# Variants of a nanobody against a DUF721 domain-containing protein

The target was a DUF721 domain-containing protein from Gammaproteobacteria.

Target sequence: MNKSRHISSLIFEDNSSISELYKKAIFYKKTDTKLKKILNLDFQNHFQLSNIEKNVVTIVVDSSAWATRLRYNIPKILKVMNDQLNFTAIKTIRIKVKNNY

Starting nanobody, numbered sequentially along the chain: EVQLLESGGGLVQPGGSLRLSCAASGFTFDNSILFWVRQAPGKGPEWVSGIIVSLDRTYYARSVKGRFTISRDNSKNTLYLQMNSLRAEDTAVYYCARVDLDRVSDESYEPDFYRGQGTLVTVSS

Structure prediction before any mutation:
């Protein structure tokens, strides 16, 4: 039988690592969506916000070429995150090129 | 329709290795959390490892960190679990599971977890 089975209640009740993983994924995806709505950049399908930790934002990009274009926009991204998305002390954007494997 | 099909289980001696595969279809691979859950006889489900595909971020339960490696091949819509240094306590049915991240912008936020039928791993002398 190939139908999926519902397992979420057992995992979430345990305060398990999957609950924390899901919460992180949802938070970063929502934040990425809000950021992109304000930025409205023509290449924004080539990067995604992946982590916020200790006032450092990590953004994953598709390639080194897109990393270069993203670097020119770091001041704008910092301004949006701190001024419009209510992150109060983001200092640094770290850029990571996506591993395809 | 979401489909997940696990394979690669079997009987292996302690200290041995196995590689599990999960063939996936019916969804956008990049918009998923994919993960492995296992269930030993007489026990509840236990989370093993997960990956947030679009972010290239992997996570491991403490009990398997350093021994198991989650990976995927997006071109084949396949998730993998490389299991090394296997122990008797790793004996379980292993399930591949998915959380759909496309629904996160909707007001409804109860995650739907999809899993396959499982593949049995037995670690025994």
């Amino acid at each position: 039988m190939n139908k999926s089975r519902h397992i979420s209640s057992l995992i979430f009740e345990d305060n398990s690592s999957i609950s924390e993983l899901y919460k992180k994924a949802i938070f970063y995806k929502k934040t990425d969506t809000k950021l992109k709505k304000i930025l409205n950049l023509d290449f924004q399908n080539h990067f995604q916000l992946s982590n916020i930790e200790k006032n450092v934002v990590t953004i994953v990009v598709d390639s080194s070429a897109w990393a270069t274009r993203l670097r020119y926009n770091i001041p704008k991204i910092l301004k949006v995150m701190n001024d419009q998305l209510n992150f109060t002390a983001i200092k640094t954007i770290r850029i990571k090129v996506k591993n395809n494997y | 329709e979401v489909q997940l099909l696990e394979s690669g289980g079997g009987l292996v001696q302690p200290g041995g290795s196995l590689r599990l595969s999960c063939a996936a279809s019916g969804f956008t691979f990049d918009n998923s959390i994919l993960f492995w859950v296992r269930q030993a006889p007489g026990k509840g489900p236990e989370w093993v490892s997960g990956i947030i595909v679009s972010l290239d971020r992997t996570y491991y339960a403490r009990s398997v960190k350093g021994r198991f490696t989650i990976s995927r091949d997006n071109s084949k819509n396949t998730l993998y679990l490389q299991m090394n240094s296997l122990r008797a306590e790793d004996t379980a049915v292993y399930y591949c599971a998915r959380v759909d991240l496309d629904r996160v912008s909707d007001e409804s936020y109860e995650p739907d977890f999809y899993r396959g039928q499982g593949t049995l791993v037995t670690v025994s002398s």

All structures and binding effects were computed rather than measured, and could be mistaken.

1. In this binder, mutating aspartate 56 to leucine in CDR2 left predicted binding about the same. Asp56 had hydrogen-bonded to the backbone of target Asn99, whereas leucine lay against target Val60 and Lys98. This packing, with new contacts elsewhere, may have offset the lost bond. The starting design remained the running best.

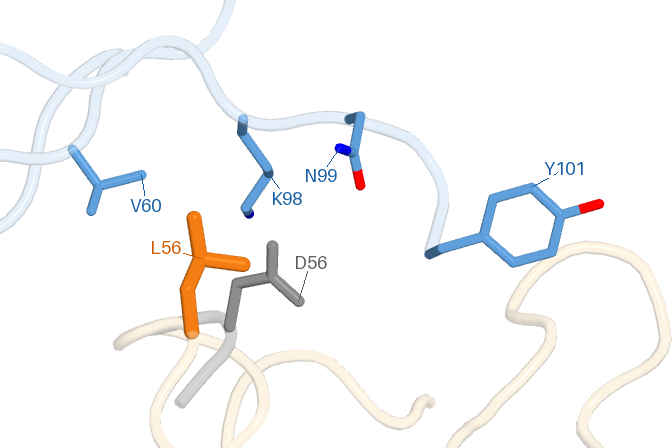
Aspartate 56 (old side chain, gray) to leucine (new, orange), with target Val60, Lys98 and Asn99 (blue). In every panel, a dashed line is a polar contact in that particular model; a bond that most other predictions lack is treated as absent in the text.

2. Against the running best, valine 104 to leucine in CDR3 was predicted to give a poorer binder. Valine had rested against Ile26, Lys29 and Lys30 on a target helix. The mutant could not be placed reliably, perhaps because the longer side chain fitted that surface less well.

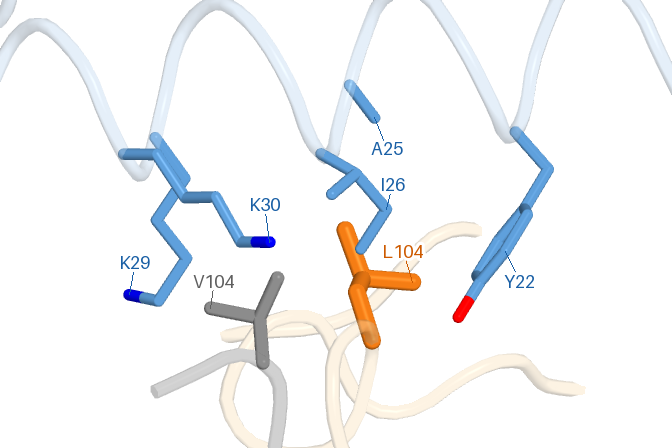
Valine 104 to leucine, overlaid on the earlier pose, with target Ile26, Lys29 and Lys30.

3. After mutation of tyrosine 109 to phenylalanine in CDR3, the binder showed a large gain in predicted affinity. Tyrosine had made no steady contact, but phenylalanine met target Tyr22, and binder Trp47, Leu55 and Tyr59 gained contacts. Removing the hydroxyl may have helped this version of the loop settle. The mutant became the running best.

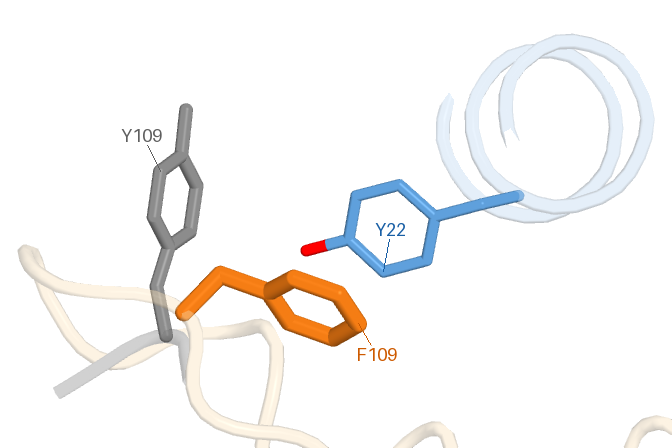
Tyrosine 109 to phenylalanine beside target Tyr22, with the old binder overlaid on the new pose.

4. With phenylalanine 113 changed to aspartate in CDR3, modelled binding worsened sharply. The ring had contacted target Ile7 and Phe12, and the mutant found no dependable binding position. A charged group probably could not shed water favorably beside these hydrophobic residues.

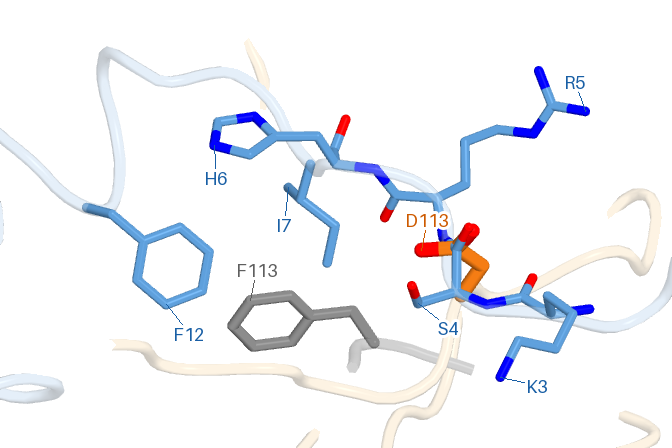
Phenylalanine 113 to aspartate, overlaid on the earlier pose, with target Ile7 and Phe12.

5. When isoleucine 52 in CDR2 was mutated to tyrosine, binding was expected to weaken greatly. Isoleucine had fitted against Leu21 and Ala25 on the target helix. No convincing complex emerged with tyrosine, suggesting too little room for its ring.

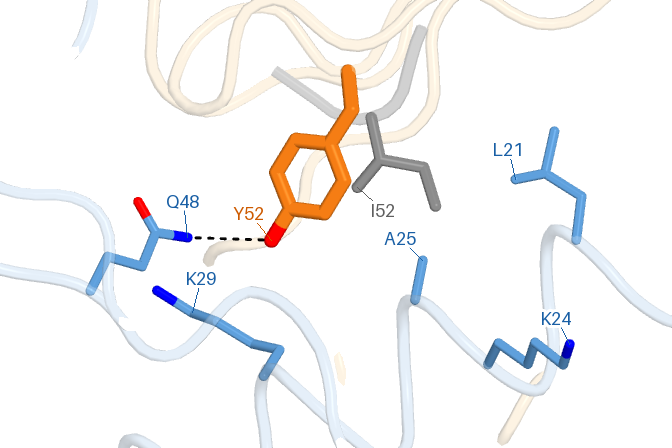
Isoleucine 52 to tyrosine, with target Leu21, Lys24 and Ala25.

6. In this binder, valine 104 to isoleucine reduced predicted binding. Valine now touched target Tyr22 and Ile26; isoleucine touched Ile26 and Lys29, while binder Trp47 lost target Leu21. Together with the leucine result, this suggested that even one extra carbon disturbed the fit.

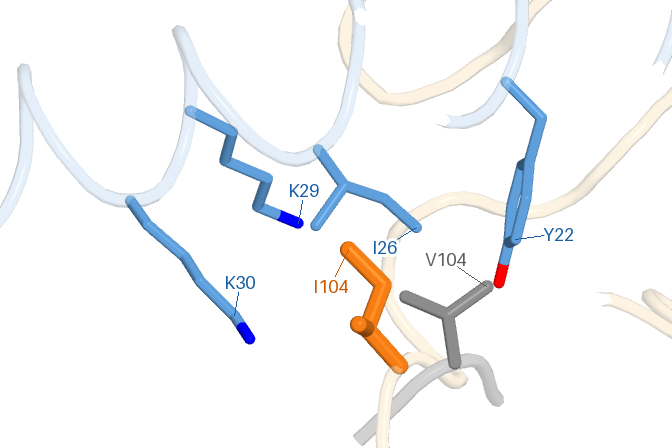
Valine 104 to isoleucine, with target Tyr22, Ile26 and Lys29.

7. Against the running best, phenylalanine 113 to valine was predicted to make a better binder. Valine gave up target Phe12 but stayed against target Ile7 and formed a backbone-to-backbone hydrogen bond with it. A smaller, still hydrophobic residue may have let the chains approach more closely. This mutation was carried forward.

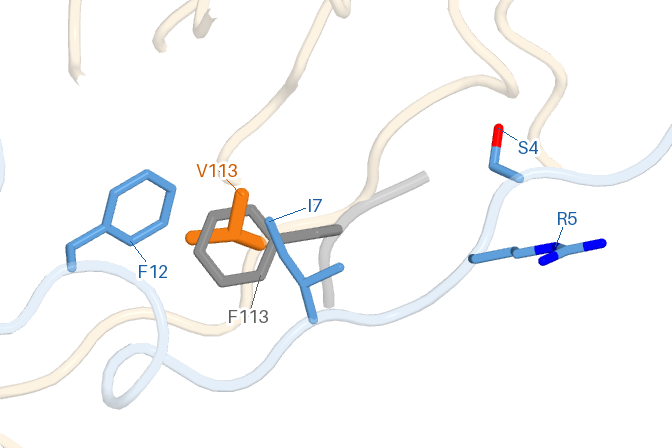
Phenylalanine 113 to valine, with target Ile7 and Phe12.

8. After mutation of aspartate 102 to tyrosine in CDR3, computed affinity fell far below that of the running best. Aspartate had formed a salt bridge with target Lys29, which neutral tyrosine could not replace. That loss may explain why the mutant's placement was uncertain.

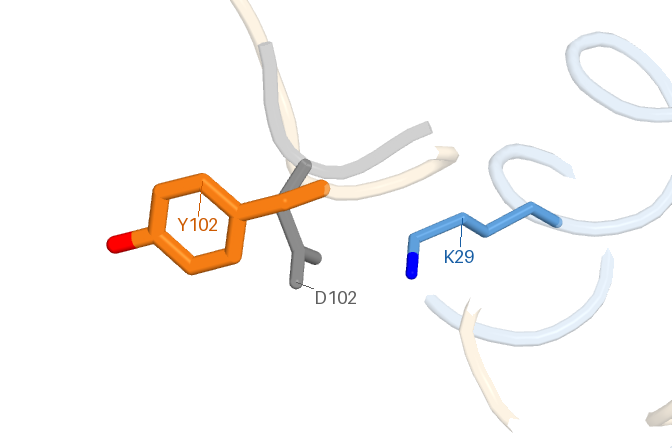
Aspartate 102 to tyrosine, with target Lys29.

9. For isoleucine 33 to valine in CDR1, the predicted consequence was much worse binding. Isoleucine had spanned target Leu21, Tyr22 and Ala25, whereas valine reached only Leu21. Binder Trp47 and Tyr114 also lost contacts, although Arg72 gained one. The missing methyl group apparently left the helix less well covered.

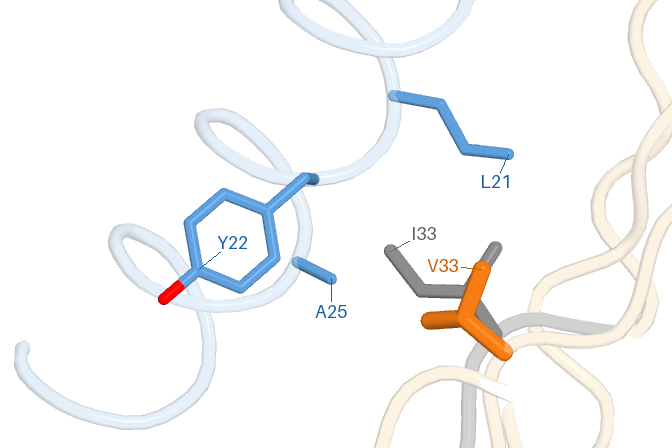
Isoleucine 33 to valine, with target Leu21, Tyr22 and Ala25.

10. When serine 54 to aspartate and tyrosine 59 to valine were applied together in CDR2, modelled binding weakened greatly. Serine had leaned on target Gln48, which aspartate only grazed. Tyrosine had covered target Leu21 and Lys24; valine met Ser17, Ile18 and Leu21. The binder shifted, taking its Ile33 and Trp47 off target Leu21. Neither mutation could be blamed alone.

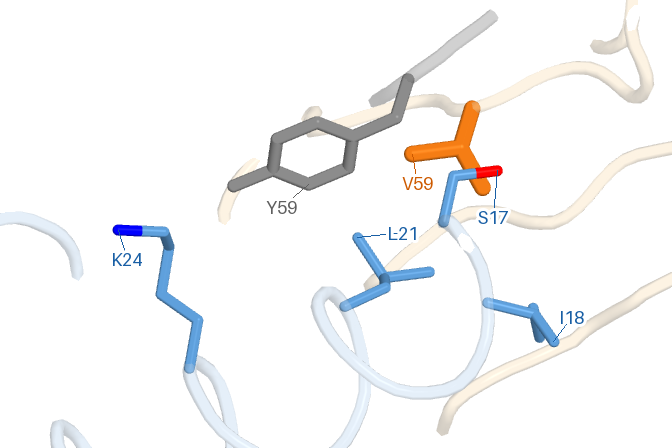
Tyrosine 59 to valine, with target Ser17, Ile18, Leu21 and Lys24.

11. In this binder, glycine 50 to aspartate in CDR2 severely reduced predicted binding. Glycine had lain just within reach of target Leu21, and the mutant had no well-defined binding position. A carboxylate probably brought both crowding and charge to a hydrophobic patch.

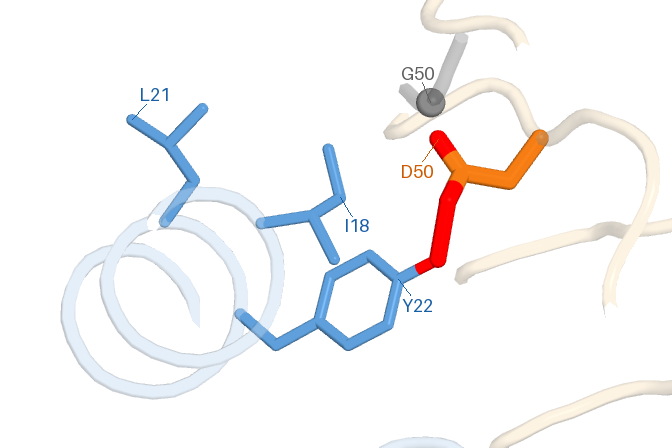
Glycine 50 to aspartate, with target Ile18, Leu21 and Tyr22.

12. Against the running best, serine 108 to glycine in CDR3 was predicted to leave binding essentially unchanged. Serine had only brushed target Tyr22, and glycine made no lasting contact, so little seemed to depend on this side chain. The mutation was not kept.

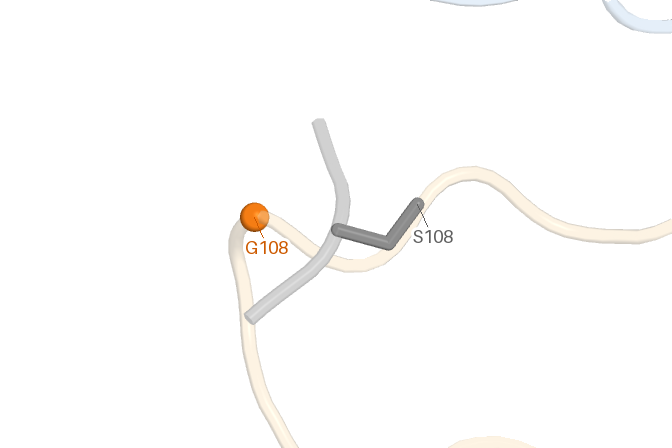
Serine 108 to glycine, with no target residue near enough to draw.

13. After mutation of aspartate 56 to histidine, the binder lost predicted affinity. Aspartate now formed a salt bridge with target Lys96 besides its bond to Asn99. Histidine kept neither and lay against target Val60 and Lys98. Leucine had made that same packing without penalty, perhaps because the starting design had no such bridge to lose.

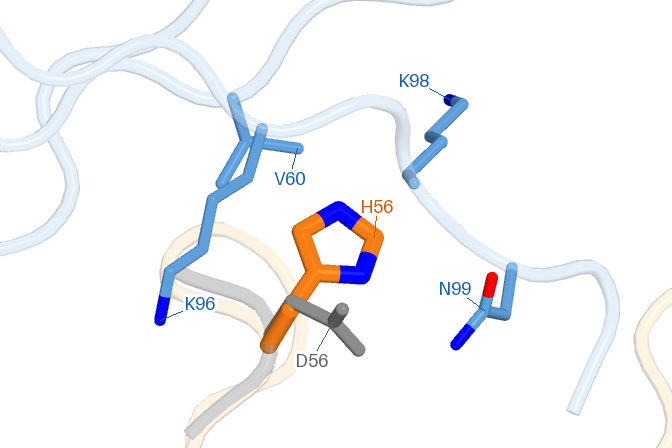
Aspartate 56 to histidine, with target Val60, Lys96, Lys98 and Asn99.

14. With asparagine 31 changed to alanine in CDR1, computed binding worsened greatly. Asparagine had scarcely reached target Lys29, alanine made no steady contact, and binder Tyr59 lost target Lys24. These small changes did not explain so large an effect.

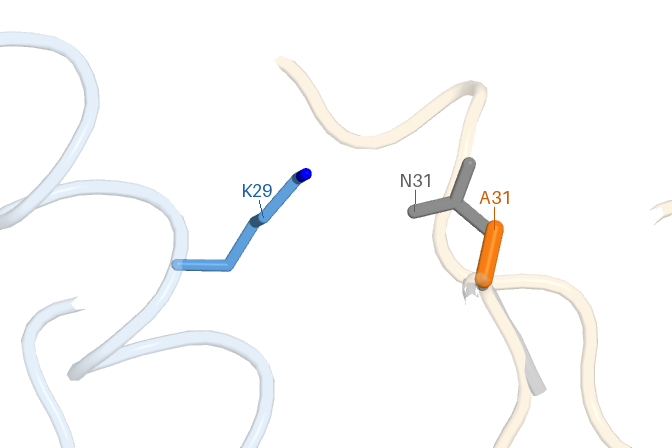
Asparagine 31 to alanine, with target Lys29.

15. When asparagine 31 to glutamine was combined with aspartate 112 to tyrosine in CDR3, binding was expected to weaken sharply. Glutamine made no stable contact. Tyrosine spread over target Ser4, Arg5 and His6 but lacked aspartate's hydrogen bond to His6. The binder moved, and its Leu55 and Tyr59 lost contacts. Replacing Asn31 may again have mattered, but the two effects were not separated.

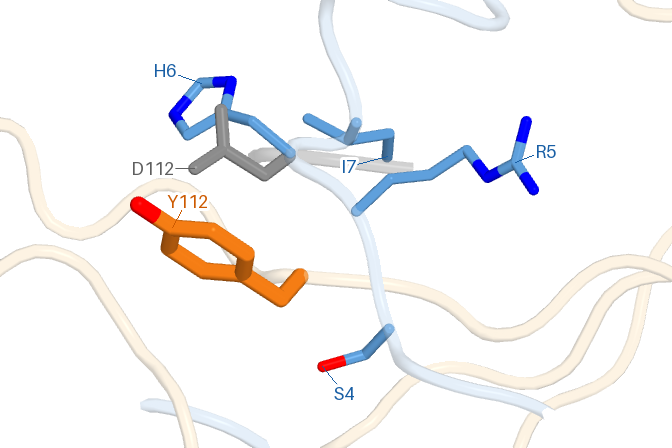
Aspartate 112 to tyrosine, with target Ser4, Arg5 and His6.

16. In this binder, isoleucine 52 to valine together with glutamate 110 to glycine in CDR3 greatly reduced predicted binding. Isoleucine had contacted target Lys24 and Ala25, while valine met only Leu21. Position 110 merely skimmed the target in either form. The binder shifted, and its Ile33 and Trp47 left target Leu21. Reduced packing, a looser loop or both could have been responsible.

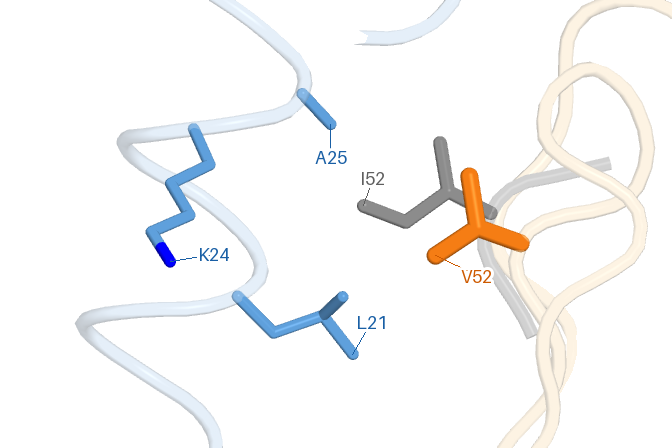
Isoleucine 52 to valine, with target Leu21, Lys24 and Ala25.

17. Against the running best, arginine 57 to histidine in CDR2 was predicted to give a far poorer binder. Arginine had hydrogen-bonded to target Asn51 and the backbone of target Ser50. Histidine touched target Tyr28 but kept only the Ser50 bond, and binder Trp47 lost target Leu21. Arginine's reach and multiple hydrogen-bond donors apparently outweighed its repulsion from nearby target Lys24.

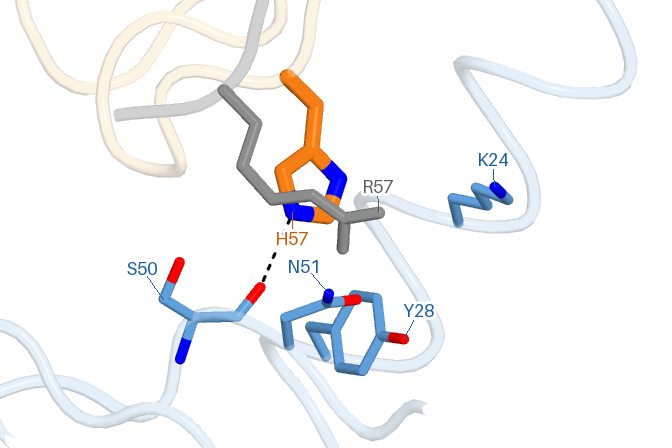
Arginine 57 to histidine, with target Lys24, Tyr28, Ser50 and Asn51.

18. After phenylalanine 109 to tyrosine and proline 111 to tyrosine in CDR3, the binder gained predicted affinity. Phe109 by now only grazed target Tyr22, whereas the restored tyrosine engaged Tyr22 and Lys23. Position 111 extended its reach from target Tyr22 to include Ile18 and Ser19, and binder Asp106 met target Lys30. Broader helix coverage probably helped, although neither mutation was tested alone here. Both were carried forward.

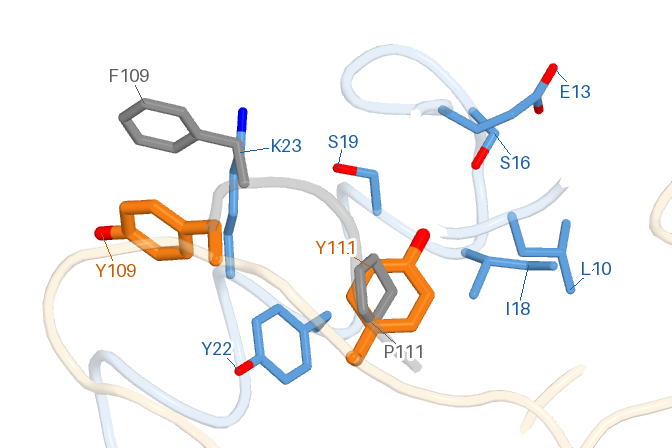
Phenylalanine 109 to tyrosine and proline 111 to tyrosine, with target Ile18, Ser19, Tyr22 and Lys23.

19. For arginine 57 to serine with tyrosine 111 to isoleucine, the predicted consequence was much worse binding. Serine lost both of arginine's hydrogen bonds and hardly reached target Ser50. Isoleucine retained target Tyr22 but not Ile18 or Ser19. Two patches thus lost contacts, and either could have contributed.

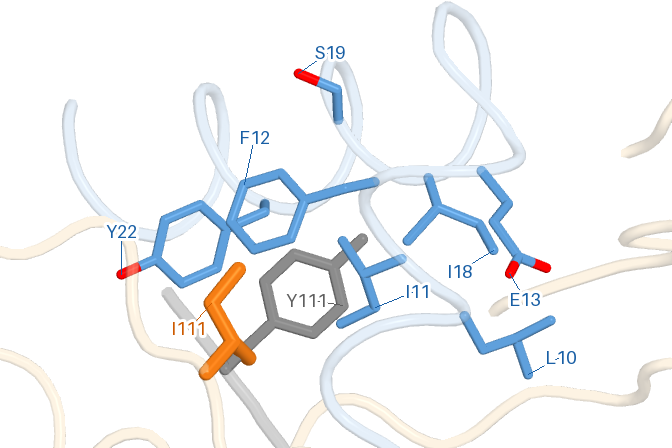
Tyrosine 111 to isoleucine, with target Ile18, Ser19 and Tyr22.

The best design overall was mutant 18, which differed from the start by proline 111 to tyrosine and phenylalanine 113 to valine. It was predicted to bind far better than the start, with moderate confidence in its modelled interface.

Final sequence: EVQLLESGGGLVQPGGSLRLSCAASGFTFDNSILFWVRQAPGKGPEWVSGIIVSLDRTYYARSVKGRFTISRDNSKNTLYLQMNSLRAEDTAVYYCARVDLDRVSDESYEYDVYRGQGTLVTVSS

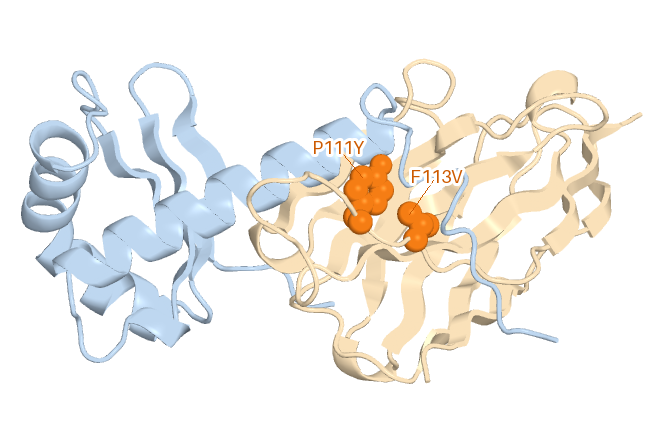
The final complex, with the target pale blue, the binder pale orange and side chains differing from the start as orange spheres.

The predictions favored close hydrophobic coverage of the target helix around Ile18, Leu21, Tyr22, Ala25 and Ile26. In the binder, this meant isoleucine at 33 and 52, valine at 104 and glycine at 50, supported by Phe35, Trp47 and Tyr59. Paired tyrosines at 109 and 111 extended the coverage, although phenylalanine had been preferred at 109 alongside Pro111. At 113, compact, nonpolar valine fared best.

Around this core, the predictions favored binder Arg57 for hydrogen bonds to the target strand at Ser50 and Asn51, aspartates at 56 and 102 near target lysines, and Asn31 for reasons that remained unclear. They disfavored negative charge at 50 or 113, extra bulk at 52 or 104, and shorter side chains at 33 or 57.